# Reading a nanobody interface with IF-1

A tyrosine in a loop is the most distinctive residue of this site on translation initiation factor IF-1, where it lies near strands and a short helix bearing arginines. The binder is a nanobody, numbered sequentially along its chain rather than by an antibody scheme.

Target: MAKEDAIEVEGIVEESLPNAMFRVKLKLDNSDDQVVLAHVSGKIRMHFIRILPGDKVLVQLSPYDLTRGRIVYRFK

Starting nanobody: QVQLVESGGGLVQAGGSLRLSCAASRSKYPMDEMGWYRQAPGKQRELVADIDIGGDTYYADSVKGRFTIARDNAKNTAYLQMNSLKPEDTAVYYCNAILLAGGIRDLWGQGTQVTVSS

Co-folded model of the target and the binder:
Amino acid sequence: MAKEDAIEVEGIVEESLPNAMFRVKLKLDNSDDQVVLAHVSGKIRMHFIRILPGDKVLVQLSPYDLTRGRIVYRFK
Amino acid sequence: QVQLVESGGGLVQAGGSLRLSCAASRSKYPMDEMGWYRQAPGKQRELVADIDIGGDTYYADSVKGRFTIARDNAKNTAYLQMNSLKPEDTAVYYCNAILLAGGIRDLWGQGTQVTVSS
């Protein structure tokens, strides 16, 4: 089942979109990387972390829609 | 359409406690993140606490140890227990929720006044 465990995957931001959304190319273990639509988390908002194309990020995927996620961390 | 229904604000003396509730109605899916922001007159809105779908929590430094956020995914409801309240906690508290499934939504409640008298 859908436990409260969320899937977190690293990715590279491809595109900034309006309303704090981003297209993020996920690094998956097969040959086909997936692009998801992601919104910023409250942690990102609170720390005023600017997310730009090319940034490496950690994305928490929705357990109910794996094409959607939240950016929860920006790597340096 | 998904709506956030807030409750639990009011007037309390310093040192007292309040519990806020925020229910997301009309959604087939749990919110991926729920939390509270607050805004005092003349100040910018600030994040107070949030909790994600997996139960991980985050708190502003100013409320750590005094506030506790929890959620009930079956009821799509979050609760903010506010203990040891100070006059500086006086603000309008806004519930915020992020829903990802079925289209990304960043939802806001109408706000509830919390007033802490000295």

That tyrosine is target Y64, and all three of the nanobody's binding loops, CDR1, CDR2 and CDR3, initially touch it. Every structure here is computed, and the effect of each change is inferred from prediction, not measured. Each trial is compared with the current lead, the best design up to that point. Residues belong to the binder unless marked as the target's.

## Trial 1: D52Y+Y58M+L100T

What happens when D52Y+Y58M+L100T alters CDR2 and CDR3 together?

Result: The modelled interaction gets weaker. Y52 spreads over target H39, Q60, S62 and R70, while M58 loses the hydrogen bond to target H47. T100 gives up leucine's packing around target G69 and R70, instead touching target M21 and L37 and hydrogen-bonding to target R68. The binder shifts and Y29 leaves target Y64, so the new contacts may not repay those displaced.

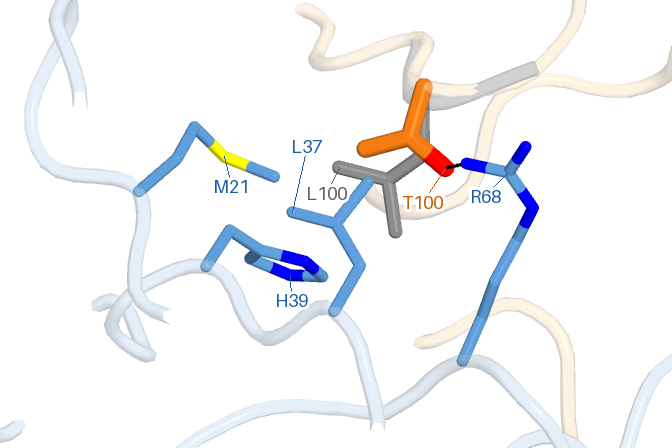
L100T near target M21, L37, H39 and R68, with the old binder laid onto the new pose, the old side chain gray, the new one orange and target residues blue. Throughout, dashed lines are the polar contacts of just the one model drawn; a bond that most other predictions lack is treated as absent in the text.

## Trial 2: Y29S

How does Y29S, a smaller polar residue in CDR1, fare?

Result: It is predicted to be strongly deleterious. Y29 lies against target Y64, and with serine the binder cannot be placed reliably. Serine keeps a hydroxyl, so the missing ring is the likely cause.

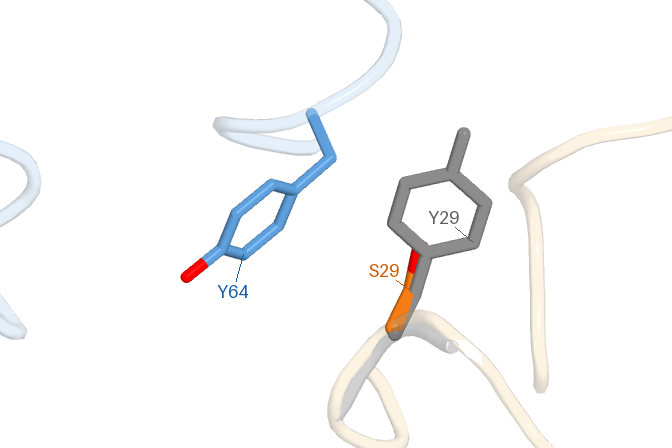
Y29S beside target Y64, with the variant laid onto the earlier pose.

## Trial 3: N96F

What does N96F do at the base of CDR3?

Result: This is a much poorer predicted binder. N96 hydrogen-bonds to target R45, whereas the variant has no dependable docking arrangement. Phenylalanine cannot make that bond, and its bulk may also crowd the loop.

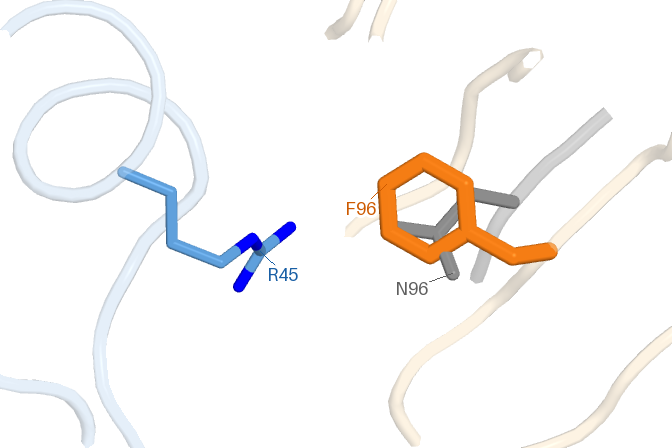
N96F beside target R45.

## Trial 4: D32W

What follows when D32W puts a large ring in CDR1?

Result: The change is predicted to be deleterious. The backbone hydrogen bond from D32 to target R70 gives way to tryptophan packing against target Q60, P63 and R70. Salt bridges appear elsewhere, but I53, I98 and L100 lose packing with target P63, R70 and R68, respectively. The ring seems to gain its place at its neighbours' expense.

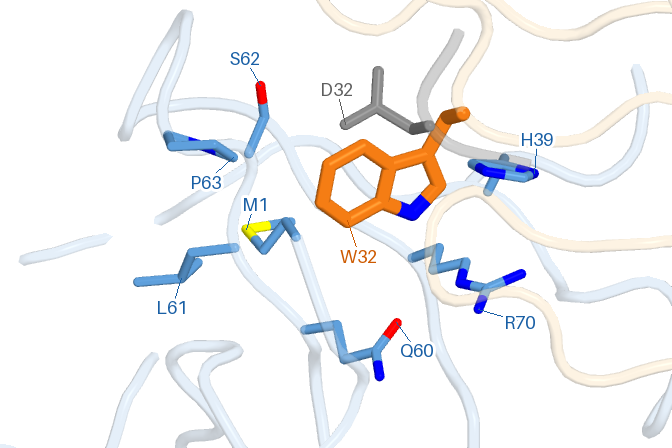
D32W among target residues including Q60, P63 and R70.

## Trial 5: G102D+G103T+D106N

How does CDR3 respond to G102D+G103T+D106N?

Result: The modelled interaction gets far weaker. The glycines only graze target D65 and R68, while D106 rests against target H39 and forms a salt bridge with target R45. No convincing complex emerges after the changes. Lost charge or restricted loop geometry could each be responsible.

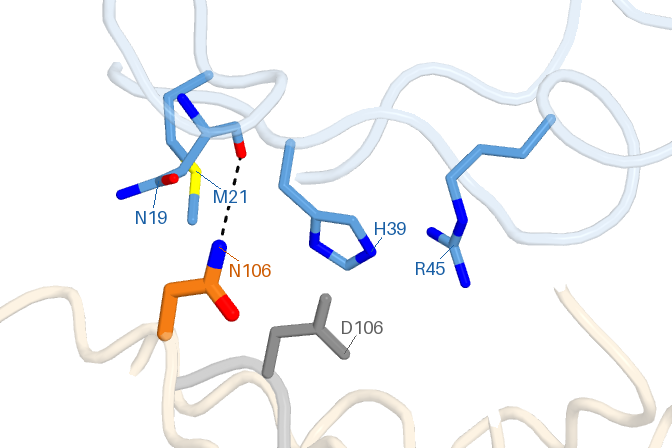
D106N with target N19, M21, H39 and R45.

## Trial 6: I104A

What is the effect of shortening a CDR3 side chain with I104A?

Result: Predicted binding is much poorer. I104 covers a patch formed by target M21, L37, A38, H39 and R68, and with alanine the binder's placement becomes uncertain. A methyl group probably cannot fill this partly hydrophobic surface.

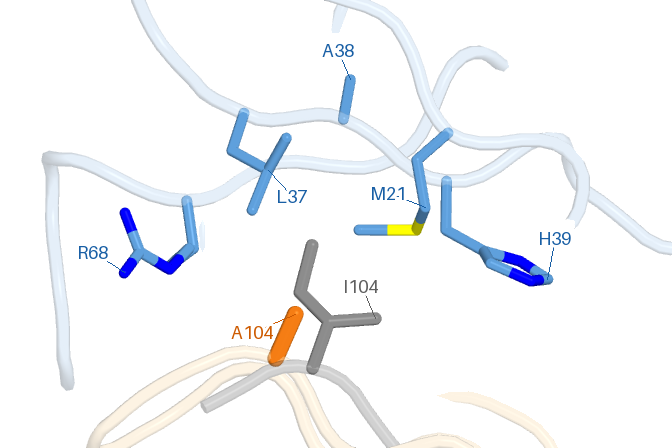
I104A against target M21, L37, A38, H39 and R68.

## Trial 7: D52N+G54T+D106E

Where does D52N+G54T+D106E, spanning CDR2 and CDR3, leave the design?

Result: The set is predicted to be highly deleterious. In the current lead, D52 hydrogen-bonds to target Q60, G54 brushes target E4, and D106 pairs with target R45. The variant yields no trustworthy contacts. Charge at 52, branching at 54 and reach at 106 all change, so none can be blamed alone.

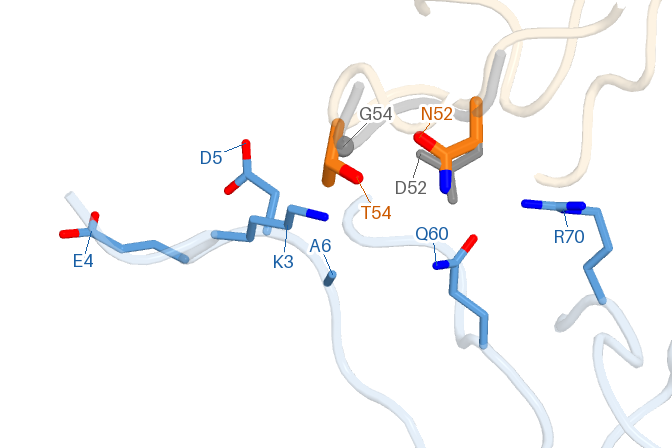
G54T+D52N near target residues including E4, Q60 and R70.

## Trial 8: D32G

What if D32G removes this CDR1 side chain altogether?

Result: A far weaker modelled interaction follows, with no reliable binding position. D32 bonds to target R70 through its backbone, which glycine retains, so the contact alone does not explain this. Glycine may leave the loop too flexible.

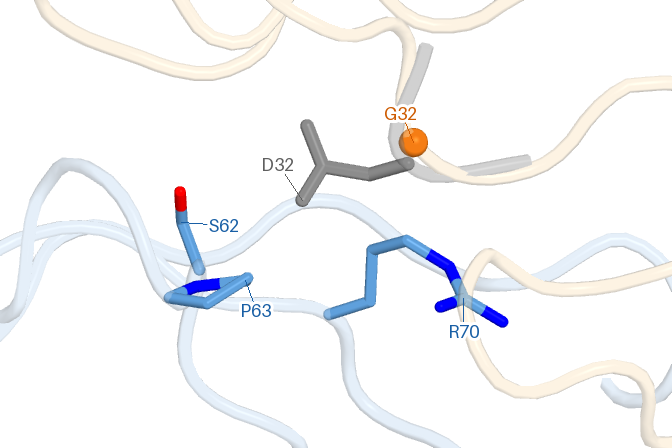
D32G near target S62, P63 and R70, with the variant laid onto the earlier pose.

## Trial 9: N96P+A101S+I104N

How do the CDR3 changes N96P+A101S+I104N play out?

Result: They make a much poorer predicted binder, whose docking is unresolved. Proline cannot reproduce the N96 bond to target R45, serine adds polarity where A101 meets target Y64, and asparagine replaces the isoleucine on target M21 and L37. The last change echoes I104A, though it is not isolated here.

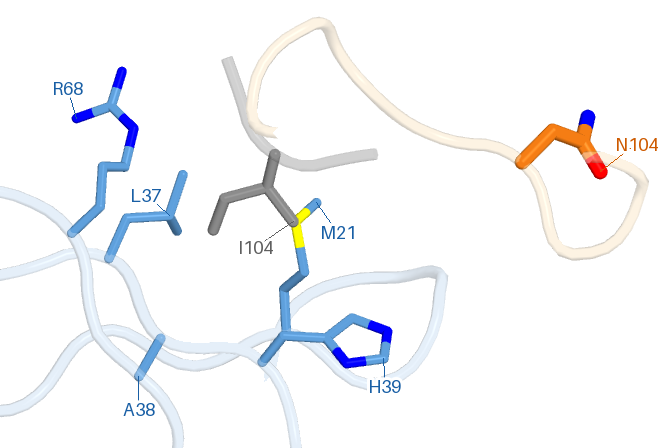
I104N near target M21, L37, A38, H39 and R68, with the variant laid onto the earlier pose.

## Trial 10: G54S

What comes of adding a small side chain to CDR2 with G54S?

Result: The change is predicted to be beneficial, and this variant becomes the current lead. G54 hardly reaches target E4, but S54 hydrogen-bonds to that residue's backbone. Serine appears to bridge the gap while adding little bulk.

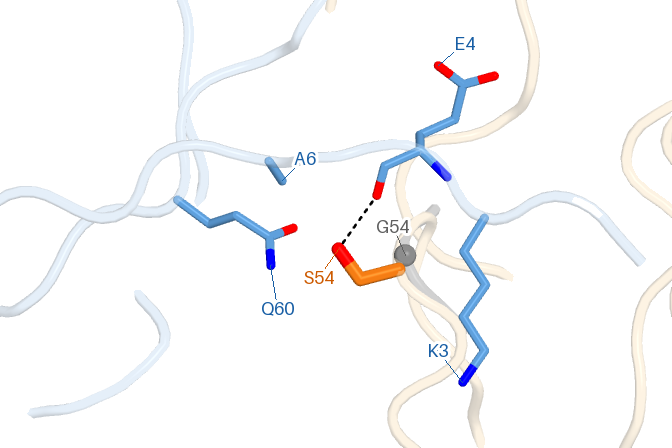
G54S with target K3, E4, A6 and Q60.

## Trial 11: Y29E+Y58R+G102T

With S54 carried forward, what does Y29E+Y58R+G102T do across the three loops?

Result: The modelled interaction weakens sharply, leaving no clear pose. The changes remove the Y29 ring from target Y64 and the Y58 ring from target K43 and H47, and replace a glycine near target D65. Arginine may be repelled by target K43, although Y29S suggests that the change at 29 could suffice.

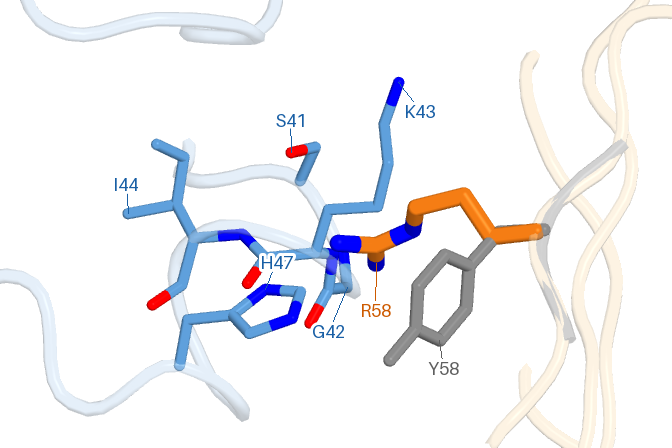
Y58R near target residues including K43 and H47, with the variant laid onto the earlier pose.

## Trial 12: Y29K+S54R+N96Y

How does the design take the added positive charge and relocated ring of Y29K+S54R+N96Y?

Result: The combination is predicted to be strongly deleterious. It replaces the partners of target Y64 and the target E4 backbone, and no credible complex forms. N96 only skims target R45 in the current lead, so any harm from tyrosine there may reflect bulk more than a lost bond.

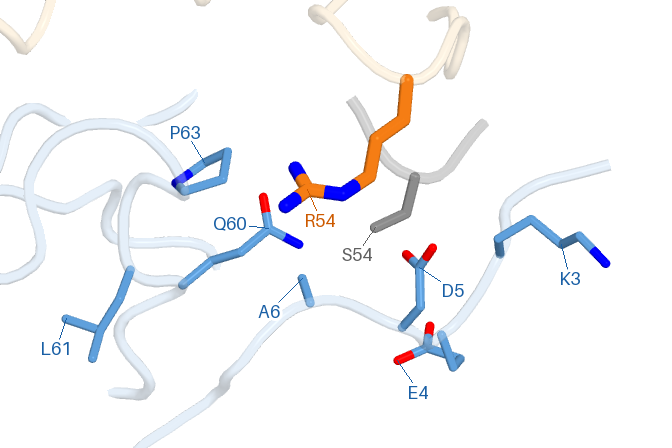
S54R among target residues including K3, E4 and Q60.

## Trial 13: D32N+Y58V+D106F

What happens when D32N+Y58V+D106F removes two negative charges and shrinks a CDR2 residue?

Result: The set is predicted to be neutral, and the current lead stays. N32 trades the backbone bond to target R70 for a bond to target S62 and packing on target Y64. V58 keeps target K43 and exchanges target H47 for M46. F106 loses the salt bridge to target R45 but lies against target M21 and H39. E33 now pairs with target R45, which may compensate, while D52, I53 and I98 lose contacts.

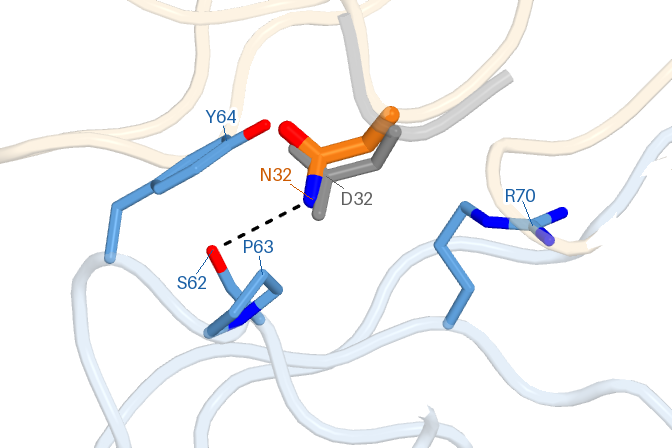
D32N with target S62, P63, Y64 and R70.

## Trial 14: E33N+N96D+L100M

What does E33N+N96D+L100M, which moves an acid from CDR1 to CDR3, produce?

Result: The variant is a far poorer predicted binder and cannot be positioned with confidence. E33 forms a salt bridge with target R70 and bonds to the backbone of target G42, while L100 fits against target S62, R68, G69 and R70. Shorter, uncharged asparagine probably cannot do the glutamate's job, but M100, or D96 near target R45, may contribute.

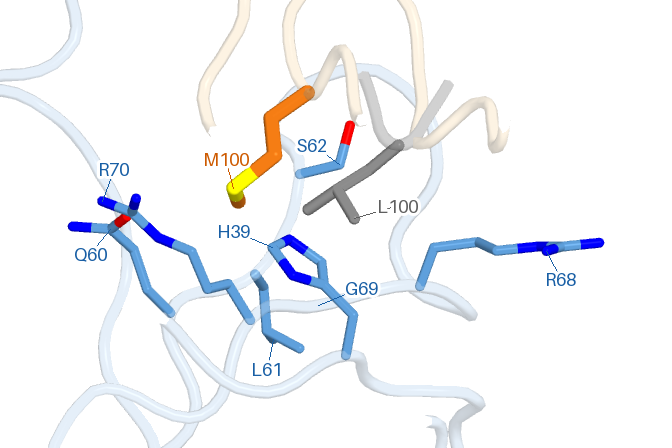
L100M among target residues including S62, R68, G69 and R70.

## Trial 15: G55E+Y58N+I98L

How does G55E+Y58N+I98L, in CDR2 and CDR3, compare?

Result: The modelled interaction gets stronger, and all three changes join S54 in the current lead. L98 keeps target R70 and also reaches target H39, which D106 releases. N58 leaves target H47 and sits against target K43 and M46, while E55 has no consistent partner.

Elsewhere, D52 and D56 gain salt bridges to target R70 and K43, respectively, and G102 gains a backbone hydrogen bond to target D65. The benefit may come from this wider adjustment, and no single change can claim it.

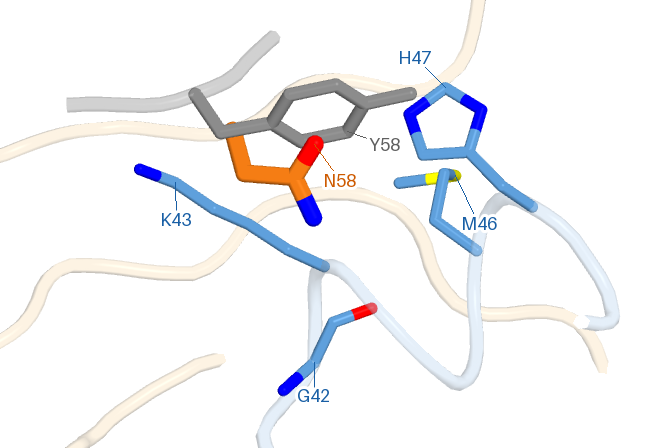
Y58N with target G42, K43, M46 and H47.

## Trial 16: Y29K

What does Y29K do on its own in this background?

Result: It is predicted to be severely deleterious. Y29 still leans on target Y64 in the current lead, and the lysine variant finds no assured placement. A long, charged chain apparently cannot stand in for the ring.

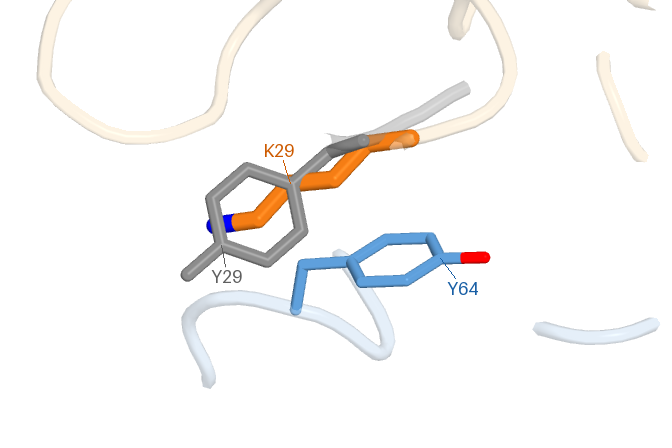
Y29K beside target Y64.

## Trial 17: Y29M+D56G+G103N

And what of Y29M+D56G+G103N, with a change in each loop?

Result: This is a poorer predicted binder, and the current lead stands. M29 preserves packing on target Y64, suggesting that a nonpolar chain can partly replace tyrosine. G56 loses the salt bridge to target K43, N103 makes no lasting contact where glycine grazed target D65 and R68, and I104 slips off target A38. New contacts from D32, I53 and G102 seem not to offset these losses.

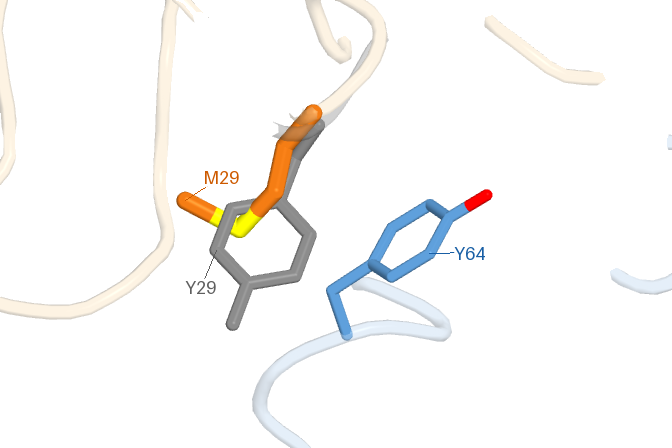
Y29M beside target Y64.

## The final design: G54S+G55E+Y58N+I98L

The best design comes from trial 15. It is a far better predicted binder than the start, although confidence in its modelled interface is moderate.

Final nanobody: QVQLVESGGGLVQAGGSLRLSCAASRSKYPMDEMGWYRQAPGKQRELVADIDISEDTNYADSVKGRFTIARDNAKNTAYLQMNSLKPEDTAVYYCNALLLAGGIRDLWGQGTQVTVSS

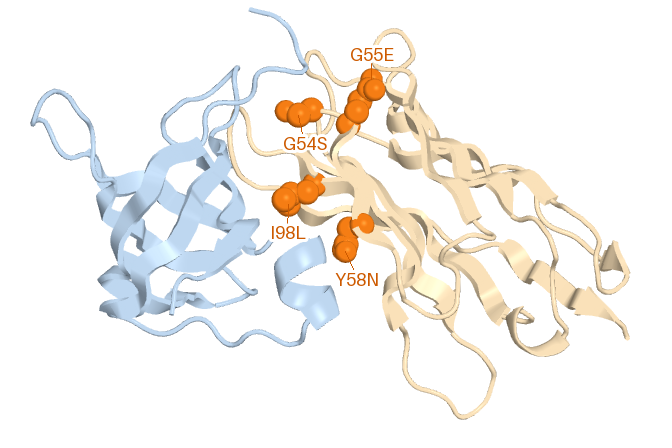
The whole final complex, with the target pale blue, the binder pale orange and the side chains of G54S+G55E+Y58N+I98L as orange spheres.

## What this target wants

The predictions favor an aromatic ring at binder position 29 against target Y64, a sizeable hydrophobic side chain at 104 over target M21 and L37, and a small hydrogen-bonding residue at 54 beside the target E4 backbone. Single changes support each of these.

With less certainty, because the evidence comes from combined changes, they favor acids at 33 and 52 facing target R70 and at 56 facing target K43, with leucines at 98 and 100 around target R70. Position 58 need not be aromatic. D106 pairs with target R45, but may be replaceable when another acid takes over.

The predictions argue against small or charged residues at 29, truncation at 104, bulky rings at 96, and either glycine or tryptophan at 32. They also caution against large side chains that add contacts while displacing the packing already in place.